# Mutating a nanobody against a GSKIP domain-containing protein

The target is a GSKIP domain-containing protein with this sequence: MAIVPPPIPTFAEDTNQLSQEYGSFLHRVTVDDSDANRLYIKTKENVTLTVEFSSKGWKVCKVEPDDAPLQVKALENEIYEMPEGFLMAASDEFKRLWHESLVMKLSNLTRFGSDDGEEENKALHTCI

The starting design is a nanobody of 118 residues: EVQLVESGGGLVQPGGSLRLSCAASDYLSNFLIIGWYRQAPGKGREFVAAIFLDGFTEYADSVKGRFTISRDNSKNTVYLQMNSLRAEDTAVYYCAAIRRADQDAVYWGQGTQVTVSS

Structure prediction before any mutation:
Amino acid sequence: MAIVPPPIPTFAEDTNQLSQEYGSFLHRVTVDDSDANRLYIKTKENVTLTVEFSSKGWKVCKVEPDDAPLQVKALENEIYEMPEGFLMAASDEFKRLWHESLVMKLSNLTRFGSDDGEEENKALHTCI
Amino acid sequence: EVQLVESGGGLVQPGGSLRLSCAASDYLSNFLIIGWYRQAPGKGREFVAAIFLDGFTEYADSVKGRFTISRDNSKNTVYLQMNSLRAEDTAVYYCAAIRRADQDAVYWGQGTQVTVSS
């Protein structure tokens, strides 16, 4: 195995991005006090994932509690290129909310000339 | 700069079929969602179908059972198979996508015309 240099620093941006983009689909995201590359992610199902980000990707180091569903416990020691992979596998509520948010974002950013806009235009046609 | 290029539109009779293609200039794995929208003359754009990074698919109620979205990662292409076409499916169809790296922007294709007429 090649000696892997310690990856330093891009992970603050990666961990911040996870919290900013996905925090509302989760109960809690916490960065370890002494290791900025380690996170504790509590799903809305109250499962806690301990994950580490490195040049090899996201590793699921631990799933708690020990009696979490078998399919979620099976994530332990798996490595994912993208955090959505383990989040979707660990949390049905994350998957549902994330899918909904993407369709909404795509639809909301593309809405021009909506027929419902006629009702709003009628309400807004007072003076400017 | 990411480009999406639609193709496969045309004139077809009611009950006919068409397959649209959306070729991306980047790997499909770099997109969180790729979808199809359509715009009929004088109407706003409406959602048709989407495929997510994890392979999950979503459809508008008006097309469920008639349209199928799919992808070929090796060709960086997303497809919309349209069967049992109706006059109300007449529209310009657009491919749209959100990249993981730039989630505040939507990338659009130029559109392809689908005309369903007897």
């Amino acid at each position: 195995m090649a000696i892997v240099p310690p990856p330093i620093p891009t992970f603050a941006e990666d961990t911040n991005q996870l919290s900013q983009e996905y925090g509302s689909f989760l109960h809690r995201v916490t960065v370890d006090d002494s290791d900025a590359n380690r996170l504790y992610i509590k799903t809305k199902e109250n499962v806690t994932l301990t994950v580490e980000f490195s040049s090899k990707g996201w590793k699921v180091c631990k799933v708690e509690p020990d009696d979490a569903p078998l399919q979620v416990k099976a994530l332990e020691n798996e490595i994912y290129e993208m955090p959505e992979g383990f989040l979707m596998a660990a949390s049905d509520e994350f998957k549902r909310l994330w899918h909904e948010s993407l369709v909404m974002k795509l639809s909301n950013l593309t809405r021009f000339g909506s027929d419902d806009g006629e009702e709003e235009n009628k309400a807004l046609h007072t003076c400017i | 700069e990411v480009q999406l290029v639609e193709s496969g539109g045309g004139l077809v009779q009611p009950g006919g079929s068409l397959r649209l293609s959306c070729a991306a200039s980047d790997y499909l794995s770099n997109f969180l969602i790729i979808g199809w929208y359509r715009q009929a003359p004088g109407k706003g754009r409406e959602f048709v179908a989407a495929i997510f990074l994890d392979g999950f698919t979503e459809y508008a109620d008006s097309v469920k059972g008639r349209f199928t979205i799919s992808r070929d990662n090796s060709k960086n292409t997303v497809y919309l198979q349209m069967n049992s076409l109706r006059a109300e499916d007449t529209a310009v169809y657009y491919c749209a996508a959100i990249r993981r790296a730039d989630q505040d922007a939507v990338y659009w294709g130029q559109g392809t015309q689908v005309t369903v007429s007897s």

All structures and binding effects described here are computed, and none has been measured. Numbering runs sequentially along each chain rather than following an antibody scheme.

The nanobody sits mainly against one target helix. Its CDR1 residues Leu32 and Ile33, with Phe52 and Phe56 of CDR2, cover the target's Trp98, His99, Leu102, Val103 and Leu106. Binder Asp54 hydrogen-bonds to target His99, and framework Tyr37 to target Ser107. In CDR3, Ile98 and Val106 share the target's Leu106, while Arg100 and Gln103 make polar contacts. Each trial mutates the baseline, the best design so far, which is initially this one.

Trial 1. R100L/Q103S weakens predicted binding, and the baseline stands. In CDR3, Arg100 formed a salt bridge with target Glu84 and lay against Met82, while Gln103 touched target Glu21 and made a backbone hydrogen bond to Lys105. Leucine cannot form a salt bridge and serine has less reach, but the variant cannot be placed reliably, so the cause remains uncertain.

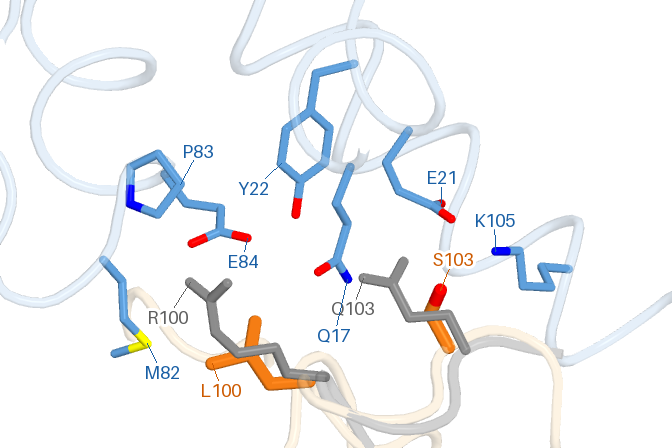
R100L/Q103S overlaid on the baseline pose near target Glu21, Glu84 and Lys105, with old side chains gray, new ones orange and target residues blue. Dashes in these pictures mark polar contacts in a single prediction; the text follows the consensus of the predictions, so the two can differ.

Trial 2. L32F/A105R is expected to be a stronger binder and becomes the baseline. Binder Phe32 keeps leucine's contacts with target Trp98 and Leu102 and extends to Met82 and Glu84. Position 105 in CDR3 has no consistent contact before or after, so the broader ring is the likelier contributor, although the pair is not separated. The gain comes despite binder Arg100 losing its salt bridge and Gln103 leaving target Glu21.

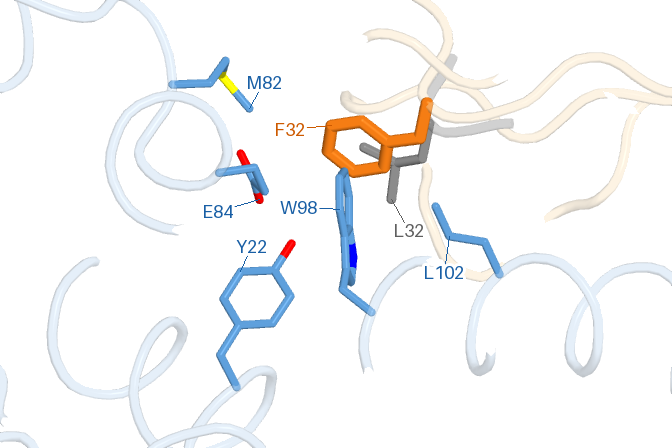
L32F beside target Met82, Glu84, Trp98 and Leu102.

Trial 3. With F52T/V106K, predicted binding is essentially unchanged, and neither mutation is kept. Binder Thr52 retains target His99 but gives up Leu102 and Val103. Binder Lys106 preserves valine's contacts with target Leu106 and Leu109 and adds a hydrogen bond to the Leu106 backbone. The pose moves, bringing binder Glu58 onto target Val103, so gains and losses may cancel.

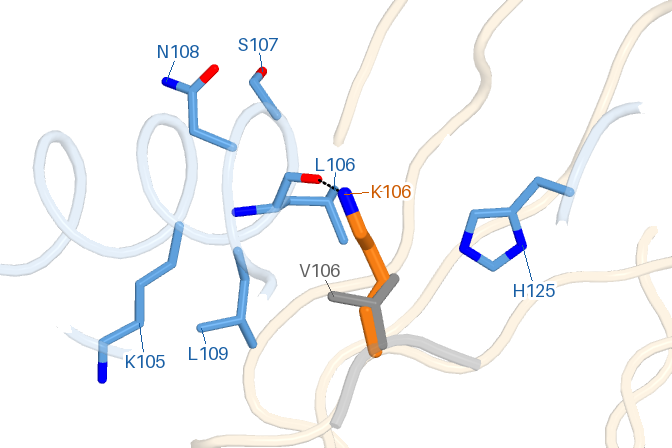
V106K near target Leu106 and Leu109, with the old binder overlaid on the new pose.

Trial 4. F52G/V106I gives weaker predicted binding and is dropped. Glycine leaves binder position 52 without steady contact, while Ile106 merely reaches the same two target leucines as valine. In the altered pose, binder Glu58 meets target Val103, but Tyr37 loses a hydrogen bond to target Ser107. Removing the ring with little in return plausibly explains the decline.

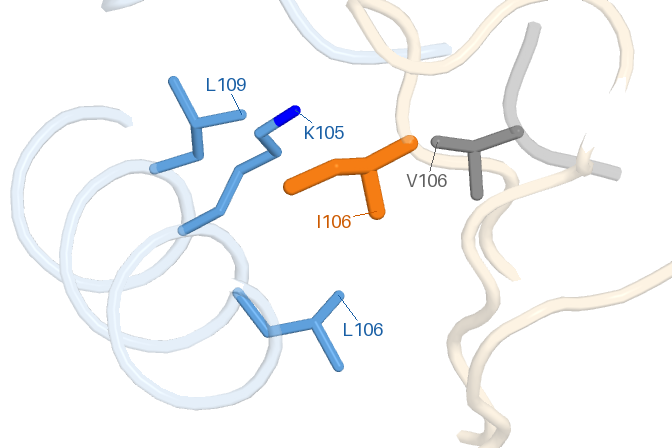
V106I beside target Lys105, Leu106 and Leu109.

Trial 5. V106G strengthens predicted binding and is carried forward. Valine lay against target Leu106 and Leu109, whereas glycine only grazes Leu109. The nanobody resettles, and its Ile98 now reaches that leucine. Removing the side chain may let CDR3 seat better, a reminder that a residue can make contacts and still be a poor fit.

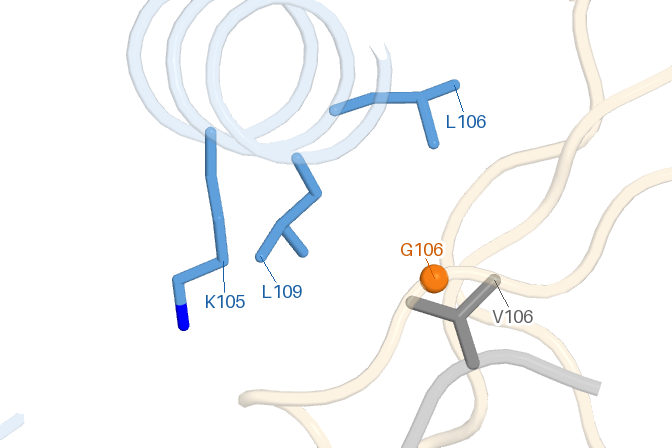
V106G beside target Lys105, Leu106 and Leu109.

Trial 6. F32K/I98V is expected to be a weaker binder, so the baseline holds. Binder Lys32 trades target Glu84 for a salt bridge with Glu21 and a hydrogen bond to Tyr22, still touching Trp98 and Leu102. The shorter binder Val98 keeps target Leu106 but loses Lys105 and Leu109. As the pose changes, binder Phe47 leaves target Val103 and binder Asp104 approaches the like-charged Glu21. The new polar bonds apparently cannot offset these costs.

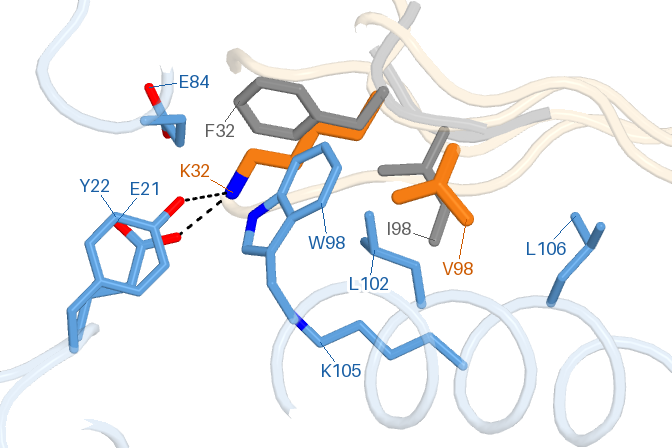
F32K/I98V among target Glu21, Tyr22, Trp98, Leu102 and Leu106.

Trial 7. After A97Q/R100Y, predicted binding is much weaker, and both are discarded. In CDR3, Ala97 lightly contacted target Leu106 and Arg100 rested against target Met82. No dependable pose emerges for the variant. Glutamine may crowd a space suited to alanine, or tyrosine may suit the acidic surroundings less well than arginine.

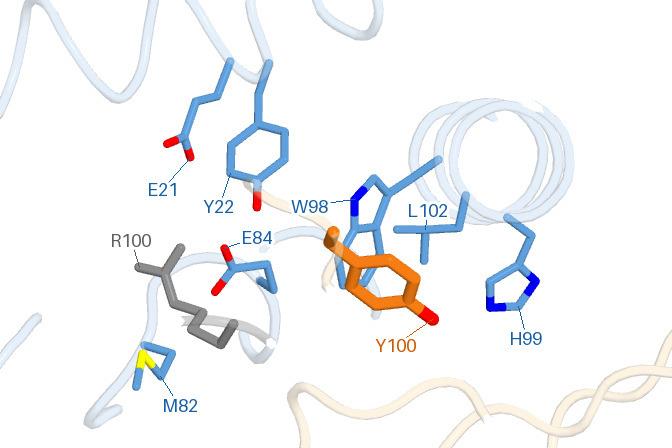
R100Y overlaid on the baseline pose near target Glu21, Met82 and Glu84.

Trial 8. F52H leaves predicted binding about level, and phenylalanine stays. Binder His52 holds target His99 and Leu102 but no longer reaches Val103. A smaller, more polar aromatic ring seems adequate here, and the contact with Val103 appears dispensable.

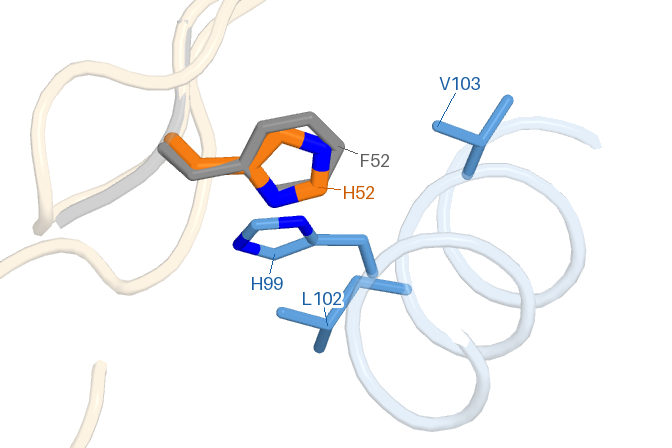
F52H against target His99, Leu102 and Val103.

Trial 9. F52S/G106F makes predicted binding far weaker and is not kept. Binder Ser52 only skims target Trp98 and His99, while Phe106 lands on target Leu106 and Leu109. The nanobody shifts, its Ile33 leaves target Val103, and its Tyr37 loses both hydrogen bonds to target Ser107. Removing bulk at one site and adding it at another may tilt the binder off the helix.

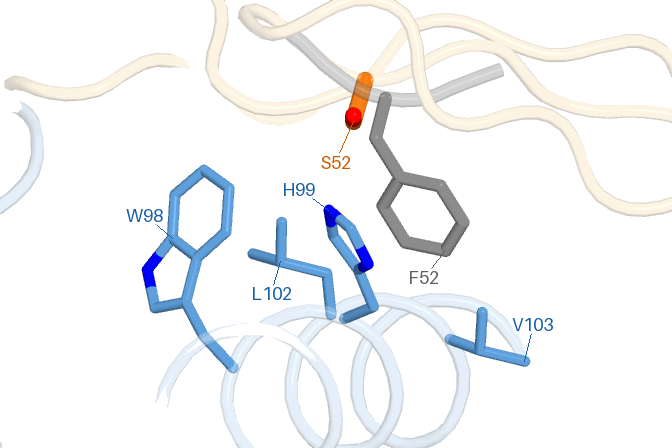
F52S near target Trp98, His99, Leu102 and Val103.

Trial 10. F52L is expected to be a weaker binder, leaving the baseline in place. Binder Leu52 touches target His99 and Leu102, just as histidine did, but the pose moves, bringing binder Glu58 to target Val103 and Trp108 to target Leu109. The contacts alone do not explain the decline. A flat ring may fit better than a branched chain, though threonine was tolerated alongside V106K.

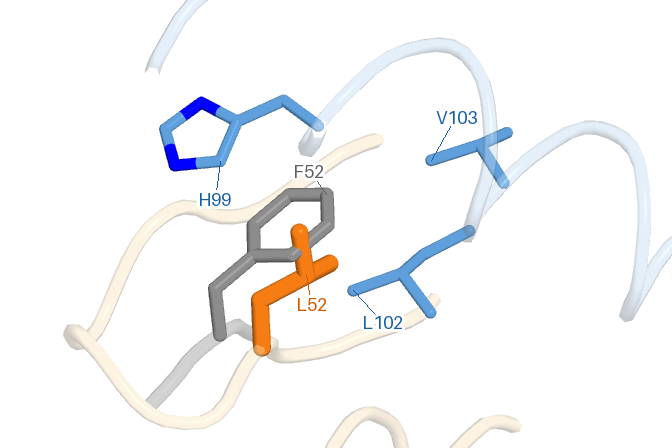
F52L against target His99, Leu102 and Val103.

Trial 11. With I33P/F52I, predicted binding is far weaker, and the pair is set aside. Binder Ile33 covered target Leu102, Val103 and Leu106, next to Phe52, so both mutations strike the hydrophobic center. The variant has no reliable pose. Proline may also distort CDR1, but its effect cannot be separated from the loss of the ring.

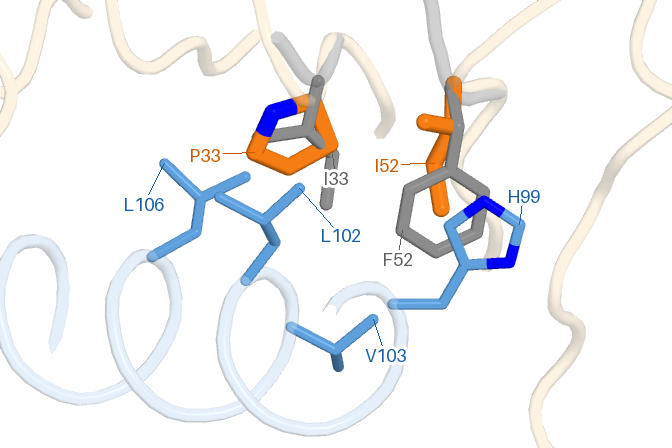
I33P/F52I overlaid on the baseline pose near target His99, Leu102, Val103 and Leu106.

Trial 12. G106K yields weaker predicted binding, so glycine remains. Where glycine only grazed target Leu109, lysine contacts both Leu106 and Leu109 and hydrogen-bonds to the target's Asn108 backbone. However, the pose shifts and binder Ile98 loses Leu109. This reverses the gain seen in trial 5 and suggests that a side chain here competes with Ile98.

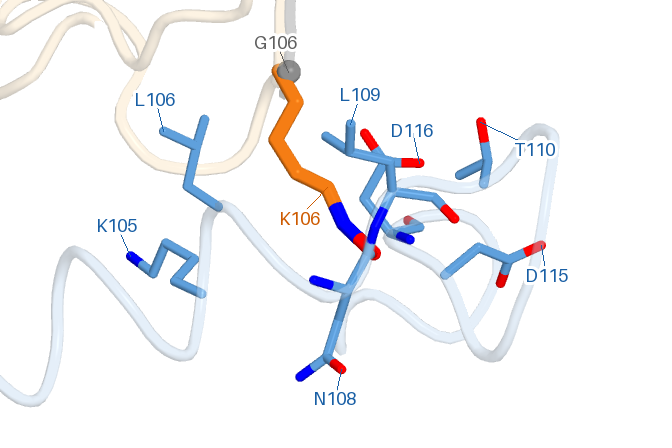
G106K near target Leu106, Asn108 and Leu109, with the old binder overlaid on the new pose.

Trial 13. I98V/R105V is expected to be a weaker binder and is not adopted. Binder Val98 again keeps only target Leu106, losing Lys105 and Leu109, while position 105 brushes Leu109 with either side chain. Binder Gln103 gains a hydrogen bond to target Lys105 in the shifted pose. The parallel with trial 6 suggests that isoleucine's extra carbon matters, although I98V is never tested alone.

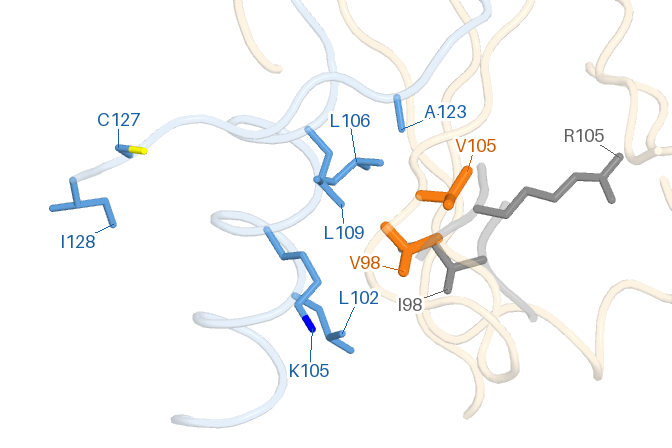
I98V/R105V near target Lys105, Leu106 and Leu109.

Trial 14. D54N makes predicted binding much weaker, and aspartate is retained. In CDR2, Asp54 lay against target Met88 and hydrogen-bonded to His99; with asparagine, the complex cannot be modelled with confidence. The two side chains are nearly the same size, so the negative charge, or having two oxygens to accept hydrogen bonds, is probably important. The target's nearby Lys95 could also favor an acid.

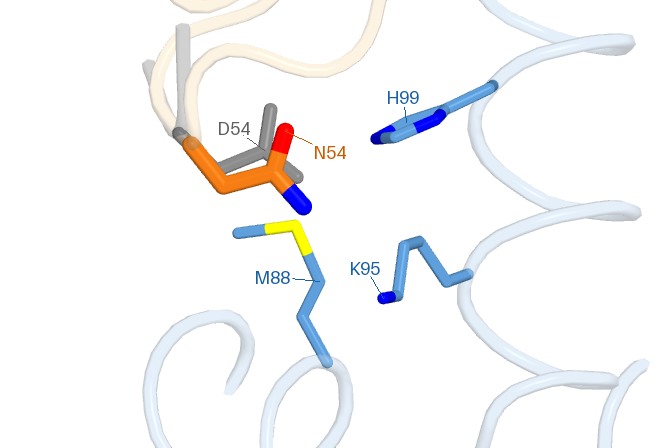
D54N near target Met88, Lys95 and His99.

Trial 15. For F52S/R105M, predicted binding is weaker, and the baseline is unchanged. Binder Ser52 keeps only a faint contact with target His99, while Met105 reaches target Lys122 in place of arginine's light touch on Leu109. The pose adjusts, adding a few contacts elsewhere but taking binder Ala96 off target Leu106. As in trial 9, serine probably leaves too much of the helix uncovered.

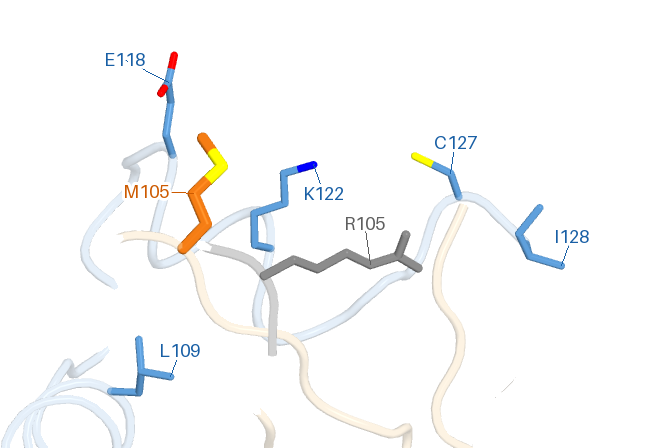
R105M near target Leu109, Glu118 and Lys122.

Trial 16. G35Y is expected to be a far weaker binder and is dropped. Gly35 in CDR1 only just met target Leu106, whereas tyrosine presses against Leu106 and Thr110. The nanobody is displaced, and its Tyr37 loses Leu106 and both hydrogen bonds to target Ser107. The glycine seems to provide room for the helix to approach closely.

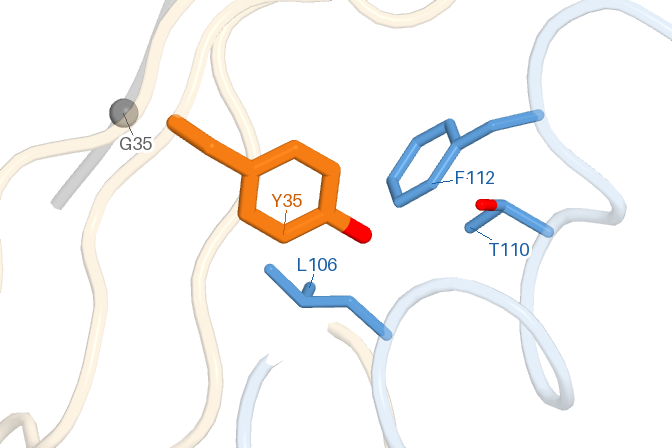
G35Y beside target Leu106, Thr110 and Phe112.

Trial 17. F32L/D54E weakens predicted binding, and neither mutation is carried forward. Binder Leu32 keeps only target Leu102, giving up Glu84 and Trp98 as the pose shifts. Glu54 preserves aspartate's contact with target Met88 and its hydrogen bond to His99. The lost packing at binder position 32 is the more visible cost, consistent with trial 2, though the longer acid may contribute.

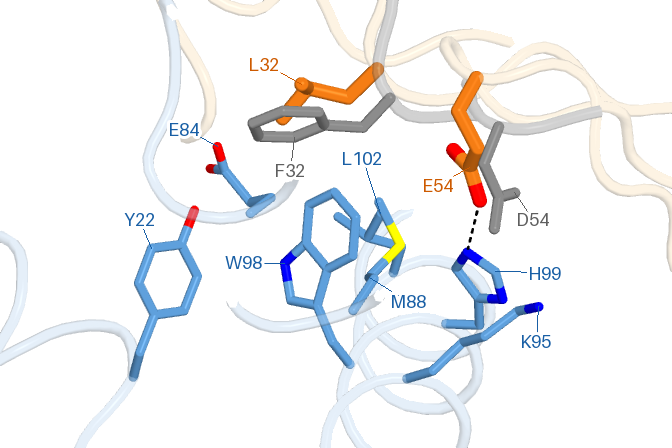
F32L/D54E near target Glu84, Met88, Trp98, His99 and Leu102.

Trial 18. With L53I/E58K, predicted binding is stronger, and the variant becomes the baseline. Neither CDR2 position had a steady target contact before. Now Ile53 rests against target Trp98, and Lys58 lightly touches target Glu100 and Val103. Extra hydrophobic packing and a positive charge near an acid could both help, and their shares are unknown.

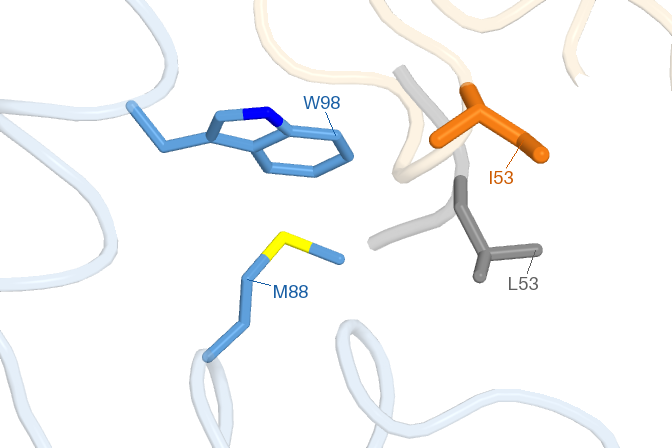
L53I beside target Met88 and Trp98.

The best design overall carries L32F/L53I/E58K/A105R/V106G and is expected to be a much stronger binder than the start. Its sequence is: EVQLVESGGGLVQPGGSLRLSCAASDYLSNFFIIGWYRQAPGKGREFVAAIFIDGFTKYADSVKGRFTISRDNSKNTVYLQMNSLRAEDTAVYYCAAIRRADQDRGYWGQGTQVTVSS

In its confidently modelled interface, binder Arg100 forms a salt bridge with target Glu81. Framework Arg45 hydrogen-bonds to the target's Thr110 backbone and joins binder Trp108 against target Phe112.

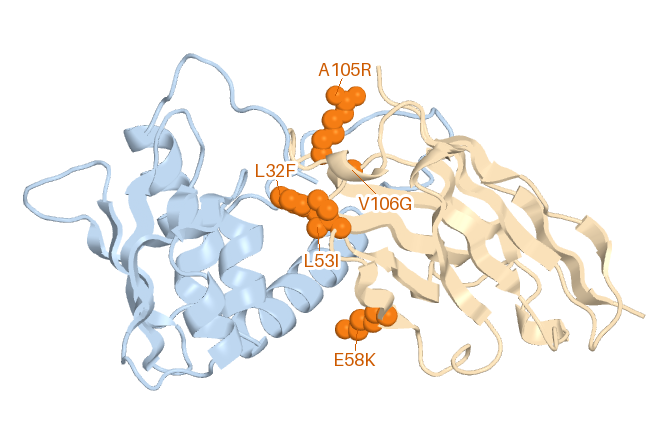
The final complex, with the target pale blue, the binder pale orange and side chains that differ from the start as orange spheres.

The predictions favor a binder that closely covers the target's helix from Trp98 to Leu106 and reaches on to Leu109. On the binder, that means phenylalanine at 32, phenylalanine or histidine at 52, and isoleucine at 33 and 98. Ile53 and Lys58 are favored as a pair, while Arg105 has no clear role of its own. The polar anchors to preserve are binder Asp54, facing target His99, and Tyr37, facing target Ser107. Arg100 is also worth keeping, though it was only ever replaced alongside another mutation.

The predictions also favor empty space, with glycine at binder positions 35 and 106. They argue against adding bulk there, neutralizing Asp54, shortening Ile98, or putting leucine, serine or glycine at 52. Against this target, a new contact seems worthwhile only if the nanobody stays seated on the helix.